The target is a helicase associated domain-containing protein from Streptomycetaceae.

Target sequence: MERARRRERARSSQWTTTWASNLAAARQYAERGGHLDVPRSHVETIDGTAHTLGIFIANQRARRAGLAPERVAELTALGMRWG

Starting antibody Fv: VH: QVQLQQSDAELVKPGASVKISCKASGYTFTSYRMHWVKQKPEQGLEWIGYITPYDGSTKYNEKFKGKATLTADKSSSTAYMQLNSLTSEDSAVYFCKMNQGQYWGQGTTLTVSS VL: DIVMTQSQKFMSTSLGNRVSVTCKASQNVESFLAWFQQKPGQSPKTLIYSANRRPSGVPDRFTGSGSGTDFTLTINNVQSEDLAEYFCQQGNSGLYTFGGGTKLEIK

This is the structural model for those sequences.
Amino acid sequence: MERARRRERARSSQWTTTWASNLAAARQYAERGGHLDVPRSHVETIDGTAHTLGIFIANQRARRAGLAPERVAELTALGMRWG
Amino acid sequence: QVQLQQSDAELVKPGASVKISCKASGYTFTSYRMHWVKQKPEQGLEWIGYITPYDGSTKYNEKFKGKATLTADKSSSTAYMQLNSLTSEDSAVYFCKMNQGQYWGQGTTLTVSS
Amino acid sequence: DIVMTQSQKFMSTSLGNRVSVTCKASQNVESFLAWFQQKPGQSPKTLIYSANRRPSGVPDRFTGSGSGTDFTLTINNVQSEDLAEYFCQQGNSGLYTFGGGTKLEIK
Repeated sequence: MERARRRERARSSQWTTTWASNLAAARQYAERGGHLDVPRSHVETIDGTAHTLGIFIANQRARRAGLAPERVAELTALGMRWG
Repeated sequence: QVQLQQSDAELVKPGASVKISCKASGYTFTSYRMHWVKQKPEQGLEWIGYITPYDGSTKYNEKFKGKATLTADKSSSTAYMQLNSLTSEDSAVYFCKMNQGQYWGQGTTLTVSS
Repeated sequence: DIVMTQSQKFMSTSLGNRVSVTCKASQNVESFLAWFQQKPGQSPKTLIYSANRRPSGVPDRFTGSGSGTDFTLTINNVQSEDLAEYFCQQGNSGLYTFGGGTKLEIK
């Protein structure tokens, strides 16, 4: 019971914030850098919280065909290069 | 083609407020932050802050907190900067700028004269 | 705040020469540095972003180099239309500061 509740809270928290927080990191990077050609090792920090943005961007580019159209649109608007 | 069209020059008295506009076209207004920059002759450029039109969030240079208020109207693709309690130190040219894509507005000259 | 220093306020050169404009940051700004050109009575124009990237339409005689704290804008084969003031800007932490500018005069 207690273990199941902890997993559910962790899963719910990660789901509701992961895309939004990664998108915010991508937006901040694009703002400062003028592009989303992010080195794979790059970490972007927002208000003291580290985001592995390079890995995030690489994963979305590799899995473009499986992304929801809304997510493709959000990244494209920030200057994501898909090819 | 991206264009940032700013409102006309203003001549105002000390103590007044002014609201400068920056109308964006040629891109998705809600996708990018809009920055504001102050330029005084011989004093160079100062960053005032930015607004994120998507959600209206702002970030300010500490020097301009209380002086400047940034807003955006998504329906008209227009960003605004209100400057309060004007003094002669606020006389300058003010630019809006979109860092993504490297576009600047044409500038709005503000003259504060007693 | 990160202070951006352009130690040369004025430079003078001749057509065809190479000039280098320098910019020093008080703290590491990685590669998040831009160079702007401003001609009298005009808005600034971006020449370089991300330290060494050139926007479409900017001549390749403008090059940027450096990372961390020391940055250089190099103008090769200086042309008469390069009469302008040149500013650097950092944006590493999402708080932006500008250098004081370097005015280039062409004899």

All the structures and binding effects here are computed predictions, and nothing has been measured.

Step 1 is L:Phe32→Trp in CDR-L1 (H: and L: mark the binder's heavy and light chains, each numbered sequentially; target residues have no prefix). The starting design cannot be placed reliably on the target, so the phenylalanine has no known partners. If this substitution goes ahead, the baseline is predicted to remain the better binder. The variant's placement is also uncertain, so contacts offer no explanation.

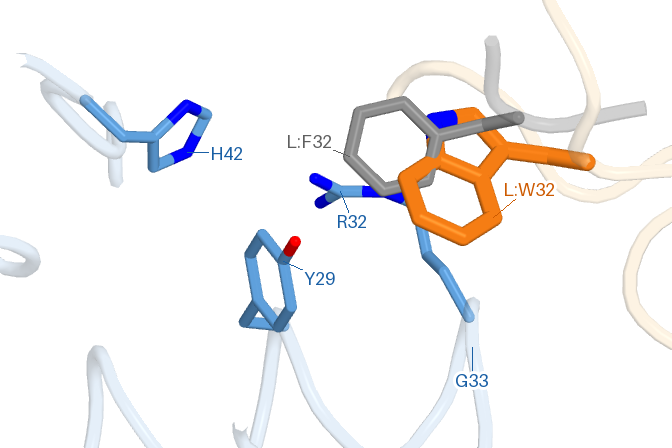
L:Phe32→Trp near Tyr29, Arg32, Gly33 and His42, with the old side chain gray, the new one orange and target residues blue. Each close-up shows one of several predicted models, with close polar atoms joined by dashes; the text goes by what most predictions agree on, which may be fewer bonds.

Step 2 tries H:Ser31→Ala/L:Phe32→Tyr/L:Gly91→Glu, across CDR-H1, CDR-L1 and CDR-L3, again with no dependable contacts for the old residues. Against this target, the variant is modelled as a worse binder than the baseline. It finds no convincing binding mode either, and the effects cannot be separated. The starting design stays.

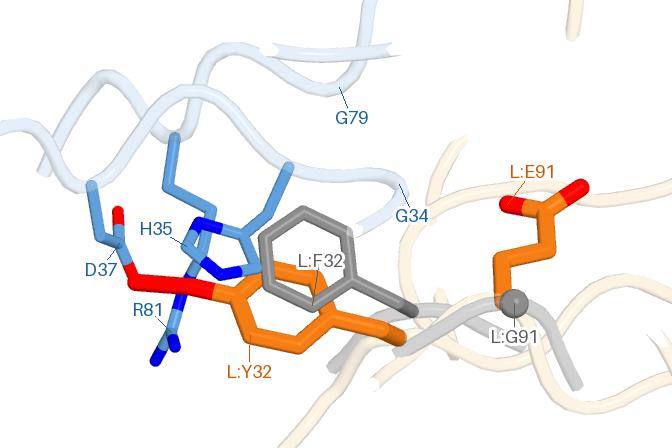
L:Phe32→Tyr/L:Gly91→Glu, with the old binder overlaid on the new pose beside Gly34, His35, Asp37, Gly79 and Arg81.

Step 3 is H:Arg33→Phe in CDR-H1, replacing a flexible, charged side chain whose partners are unknown. The substitution greatly enhances predicted affinity and becomes the baseline. The complex now has a well-defined arrangement, with the ring resting against Glu31 on a target helix. Arginine might seem the natural partner for glutamate, but this spot probably prefers a flat, nonpolar group that can cover the glutamate's carbon stem.

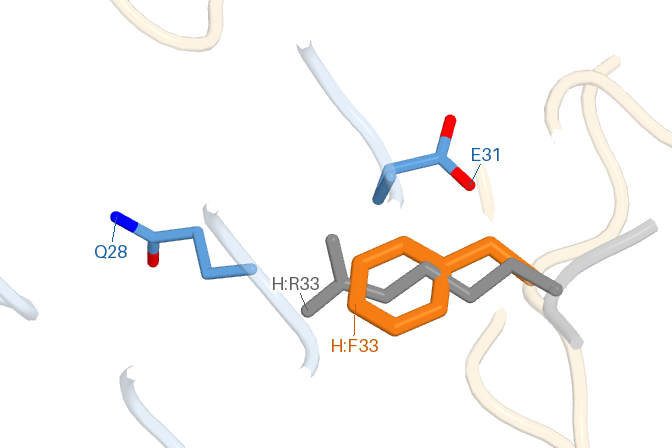
H:Arg33→Phe beside target Gln28 and Glu31.

Step 4 combines H:Thr52→Leu/H:Ser57→Gly/L:Gly91→Ser. Neither heavy-chain residue, both in CDR-H2, holds a lasting contact, while L:Gly91 just grazes Arg32. This variant's computed binding is stronger than the baseline's, so all three substitutions carry forward.

L:Ser91 lies against Arg32 and hydrogen-bonds to its backbone. H:Leu52 brushes Arg27, Ala77 and Leu78, and H:Gly57 skims Arg27. The binder also shifts: H:Ser31 gains hydrogen bonds to the backbones of Thr76 and Gly79, H:Tyr32 trades its bond to the Ala77 backbone for contact with Gly79, and H:His35 loses its hydrogen bond and packing with Glu31. The small hydroxyl of L:Ser91 is a plausible contributor, but no substitution can be credited alone.

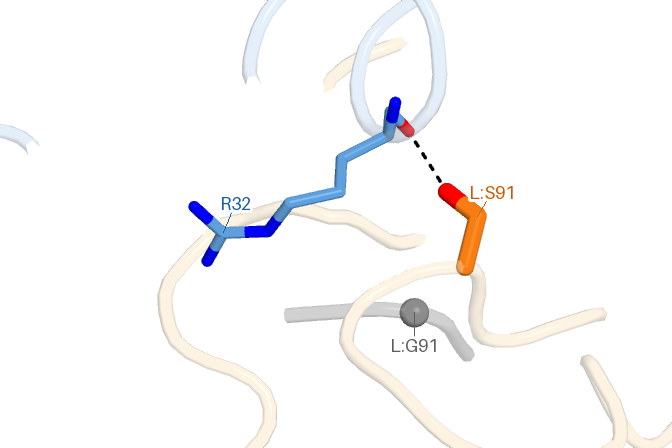
L:Gly91→Ser beside target Arg32.

Step 5 tests L:Phe32→Tyr by itself. The phenylalanine sits against Tyr29, Arg32 and Gly33, at the end of the target helix. Swapping in tyrosine is expected to leave a much weaker binder, so the baseline holds. The new ring keeps only Arg32. The salt bridge from L:Glu30 to Arg32 disappears, as do the contacts of L:Tyr49 and L:Ser50 with His35, although H:Leu52 settles against Ala77 and H:Tyr54 against Ala73. The added hydroxyl probably fits poorly here and displaces the ring.

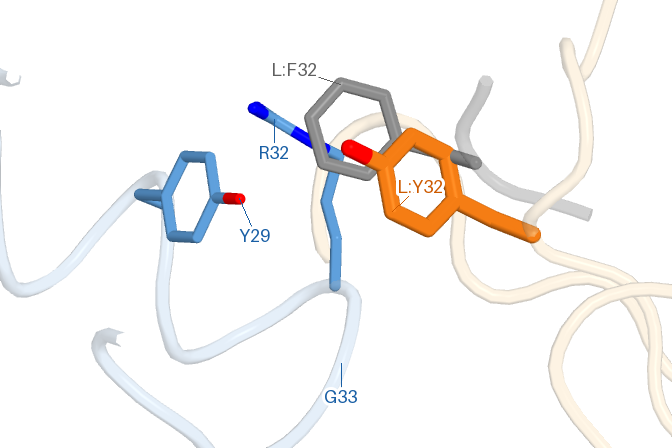
L:Phe32→Tyr with target Tyr29, Arg32 and Gly33.

Step 6 is H:Phe33→His/H:Tyr50→Asn/H:Leu52→Glu. H:Phe33 covers Ala30, Glu31 and Leu78; H:Tyr50, in CDR-H2, leans on Glu31 and hydrogen-bonds to it; and H:Leu52 lightly touches Arg27, Ala77 and Leu78. If these go in, the baseline is predicted to be the better binder by far, so it is retained. The variant no longer docks in a trustworthy way. Making this cluster more polar likely removes useful hydrophobic packing, and the new acid may repel Glu31, though the individual effects are unresolved.

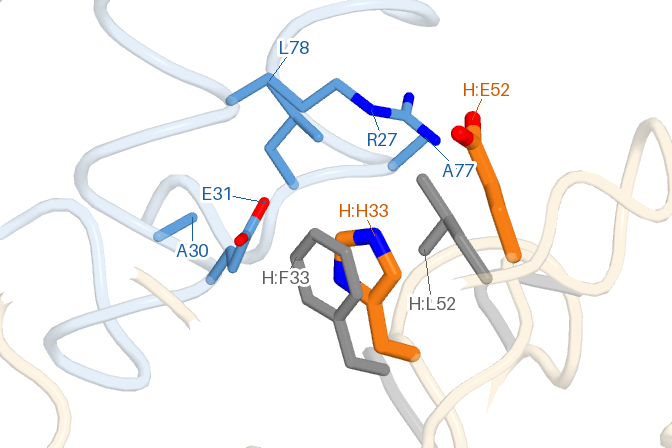
H:Phe33→His/H:Leu52→Glu, with the variant overlaid on the earlier pose beside Arg27, Ala30, Glu31, Ala77 and Leu78.

Step 7 makes H:Tyr50→Thr, shortening a side chain that both contacts Glu31 and hydrogen-bonds to it. For this target, the variant is modelled as about as good a binder as the baseline, which keeps its tyrosine. Threonine still touches Glu31 but drops the hydrogen bond. Elsewhere, H:Leu52 meets Arg27, H:Gln100 bonds to the Arg32 backbone and L:Arg53 forms a salt bridge with Asp37, while H:Ser31 and H:Tyr32 let go of Gly79. The tyrosine's bond seems dispensable, or at least replaceable.

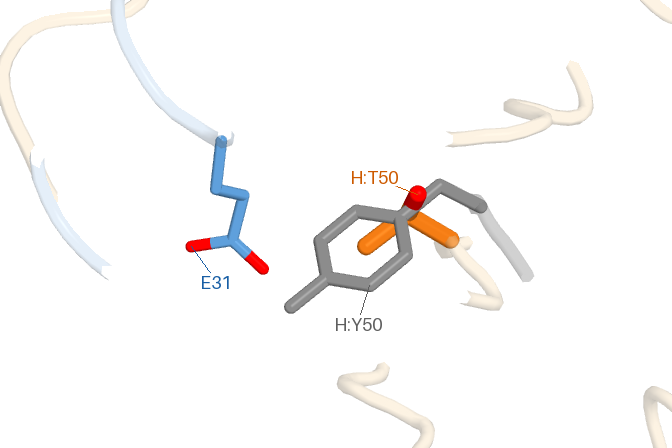
H:Tyr50→Thr beside target Glu31.

Step 8 is H:Tyr32→Gly in CDR-H1, removing a ring that rests on Gly79 in a target loop. The substitution enhances predicted affinity and joins the baseline. The glycine makes a backbone-to-backbone hydrogen bond with Ala77, on the site's other helix. H:Tyr54 gains packing against Ala73 and Glu74, and H:Gln100 against Gly79, while hydrogen bonds from H:Ser31 to Gly79 and from L:Tyr96 to Glu31 are lost. Shedding the side chain probably gives the main chain the room or flexibility to approach the helix.

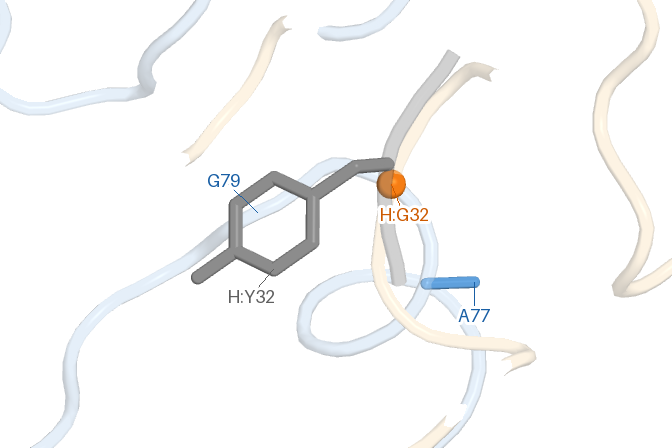
H:Tyr32→Gly with target Ala77 and Gly79.

Step 9 pairs H:Tyr50→Lys/L:Phe32→Asn. The tyrosine engages Glu31, and the phenylalanine spans Tyr29, Arg32 and Gly33. Here the computed binding is far weaker than the baseline's, and the pair is dropped. The lysine lies along Glu31, forms a salt bridge with it and bonds to its backbone. The asparagine, however, reaches only Arg32, and the L:Glu30 salt bridge to Arg32 goes, along with packing of L:Tyr49 against His35 and H:Gln100 against Gly79. The resemblance to step 5 points toward the light-chain change, although partly burying a lysine could also be costly.

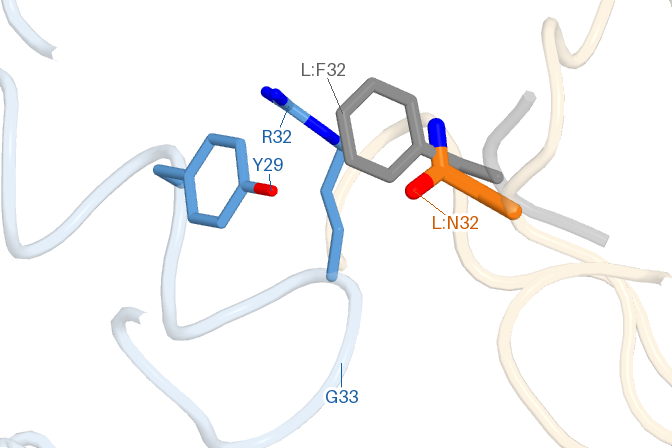
L:Phe32→Asn with target Tyr29, Arg32 and Gly33.

Step 10 is L:Phe32→Trp/L:Arg53→Phe. The old ring contacts Tyr29, Arg32 and Gly33, and the arginine, in CDR-L2, hydrogen-bonds to the Asp37 backbone. Swapping in this pair is expected to give a stronger binder, and it becomes the baseline.

L:Trp32 keeps the same partners, while L:Phe53 has no consistent contact. The L:Glu30 salt bridge and the L:Tyr49 and H:Gln100 packing vanish just as in step 9, so those losses alone probably do not explain that result. The broader indole may cover the helix end more fully, but its contribution is not isolated. The same tryptophan fares worse in step 1, which suggests that its value depends on the surrounding design.

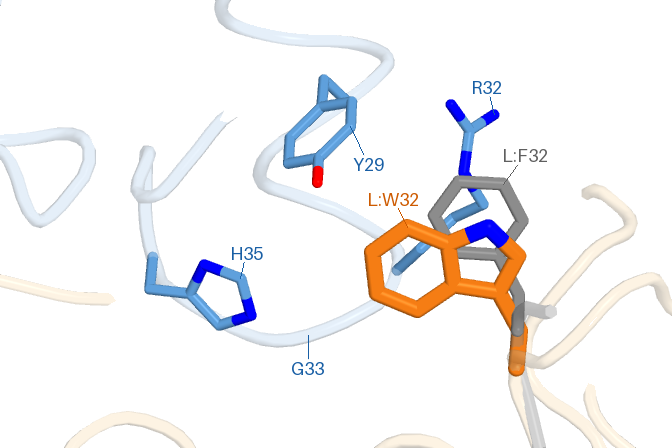
L:Phe32→Trp with target Tyr29, Arg32, Gly33 and His35.

Step 11 tries L:Asn92→His/L:Ser93→Asn in CDR-L3. L:Asn92 only skims Arg32, and L:Ser93 has no regular partner. If both go ahead, the baseline is predicted to be roughly matched, so it stays. The histidine's backbone hydrogen-bonds to Arg32, L:Asn93 remains unengaged, and L:Trp32 slips off Gly33. The gain and loss may simply cancel.

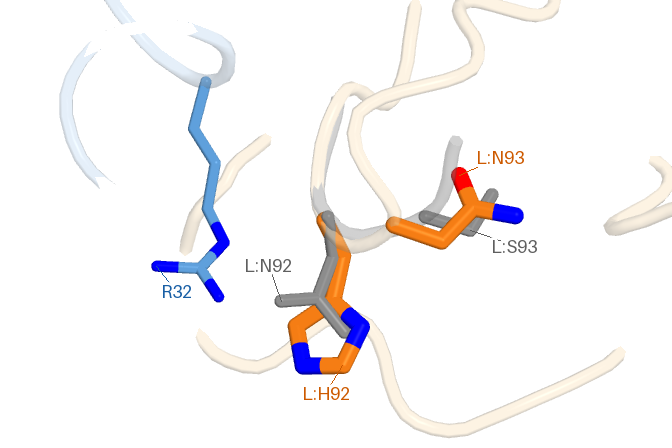
L:Asn92→His/L:Ser93→Asn beside target Arg32.

Step 12 is L:Trp32→Phe/L:Asn92→Tyr. The tryptophan covers Tyr29, Arg32 and Gly33, with the asparagine at the fringe of Arg32. The variant is modelled as a worse binder of the target than the baseline and is set aside. Phenylalanine retains Tyr29 and Arg32 but misses Gly33, and tyrosine still only grazes Arg32. L:Tyr49 and L:Ser50 regain His35, apparently without making up the difference. This fits a preference for the larger ring at L:32, though L:Tyr92 may share the blame.

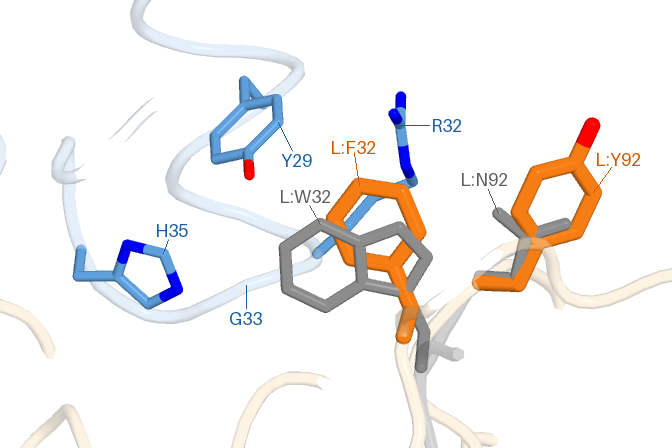
L:Trp32→Phe/L:Asn92→Tyr with target Tyr29, Arg32, Gly33 and His35.

Step 13 makes H:Tyr54→Met in CDR-H2, where the tyrosine lies across Ala73, Glu74 and Ala77. The substitution reduces predicted affinity and is not kept. Methionine reaches the alanines but loses Glu74. Small alanine side chains leave a fairly flat helix face, which a rigid ring probably covers better than a narrow, flexible chain.

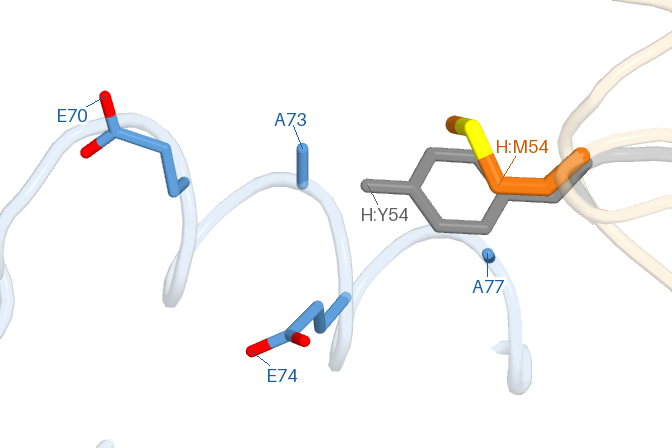
H:Tyr54→Met with target Glu70, Ala73, Glu74 and Ala77.

Step 14 is H:Gly32→Phe, at the residue whose main chain bonds to that of Ala77. This variant's computed binding is weaker than the baseline's, so glycine remains. The ring rests on Gly79, as the original tyrosine does before step 8, but the Ala77 bond is gone, as is the bond from L:Tyr96 to the Glu31 backbone. With both aromatics trailing glycine, bulk here likely obstructs a close backbone approach.

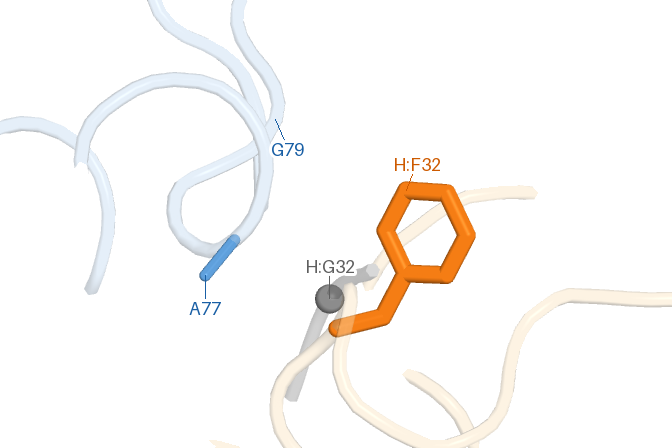
H:Gly32→Phe with target Ala77 and Gly79.

Step 15 tests L:Asn92→His alone, replacing a residue in marginal contact with Arg32. Swapping it in is expected to leave an about equally good binder, and the baseline is unchanged. As in step 11, the histidine's backbone bonds to Arg32 while L:Trp32 loses Gly33. That trade therefore appears to come from the histidine, with the earlier L:93 substitution adding little.

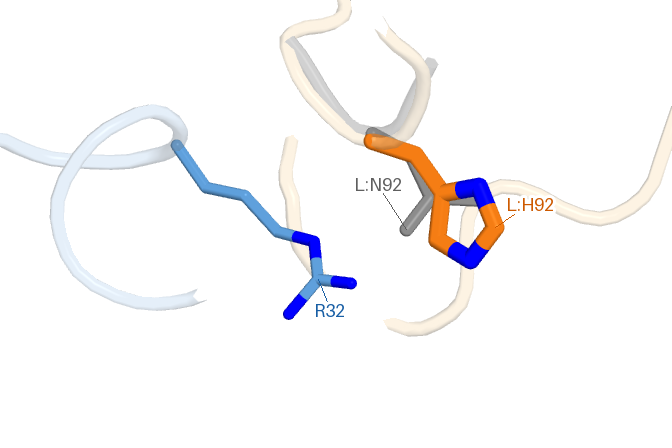
L:Asn92→His beside target Arg32.

The best design overall is the one from step 10, carrying H:Tyr32→Gly/H:Arg33→Phe/H:Thr52→Leu/H:Ser57→Gly/L:Phe32→Trp/L:Arg53→Phe/L:Gly91→Ser. It is predicted to bind far better than the start, with a confidently modelled interface.

Its sequence: VH: QVQLQQSDAELVKPGASVKISCKASGYTFTSGFMHWVKQKPEQGLEWIGYILPYDGGTKYNEKFKGKATLTADKSSSTAYMQLNSLTSEDSAVYFCKMNQGQYWGQGTTLTVSS VL: DIVMTQSQKFMSTSLGNRVSVTCKASQNVESWLAWFQQKPGQSPKTLIYSANFRPSGVPDRFTGSGSGTDFTLTINNVQSEDLAEYFCQQSNSGLYTFGGGTKLEIK

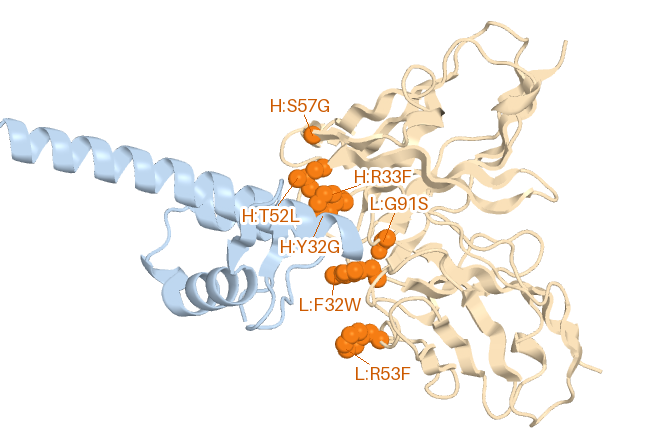
The whole final complex, with the target pale blue, the binder pale orange and side chains that differ from the start as orange spheres.

For this target, the predictions favor aromatic rings laid against the two helices. That means phenylalanine at H:33 over Ala30, Glu31 and Leu78, the clearest single gain, and tyrosine at H:54 over Ala73, Glu74 and Ala77. At L:32 they favor a largely nonpolar ring over Tyr29, Arg32 and Gly33, probably tryptophan once the rest of the interface is in place. Small residues suit the close approaches: glycine at H:32 bonds to the Ala77 backbone, and serine at L:91, never tested alone, bonds to that of Arg32.

Polar contacts surround this core in the model. Glu31 takes a salt bridge from H:Lys59 and a hydrogen bond from H:Tyr50, and its backbone bonds to L:Tyr96. H:Asp55 pairs with Arg27, and H:Asn99 rests against Gly34. Of these positions only H:50 is varied, and it tolerates threonine, much as L:92 tolerates histidine.

The predictions argue against arginine at H:33, aromatic bulk at H:32, methionine at H:54, tyrosine and probably asparagine at L:32, and making H:33, H:50 and H:52 more polar together. They also suggest that an extra salt bridge or hydrogen bond is unlikely to help if ring packing is lost along the way.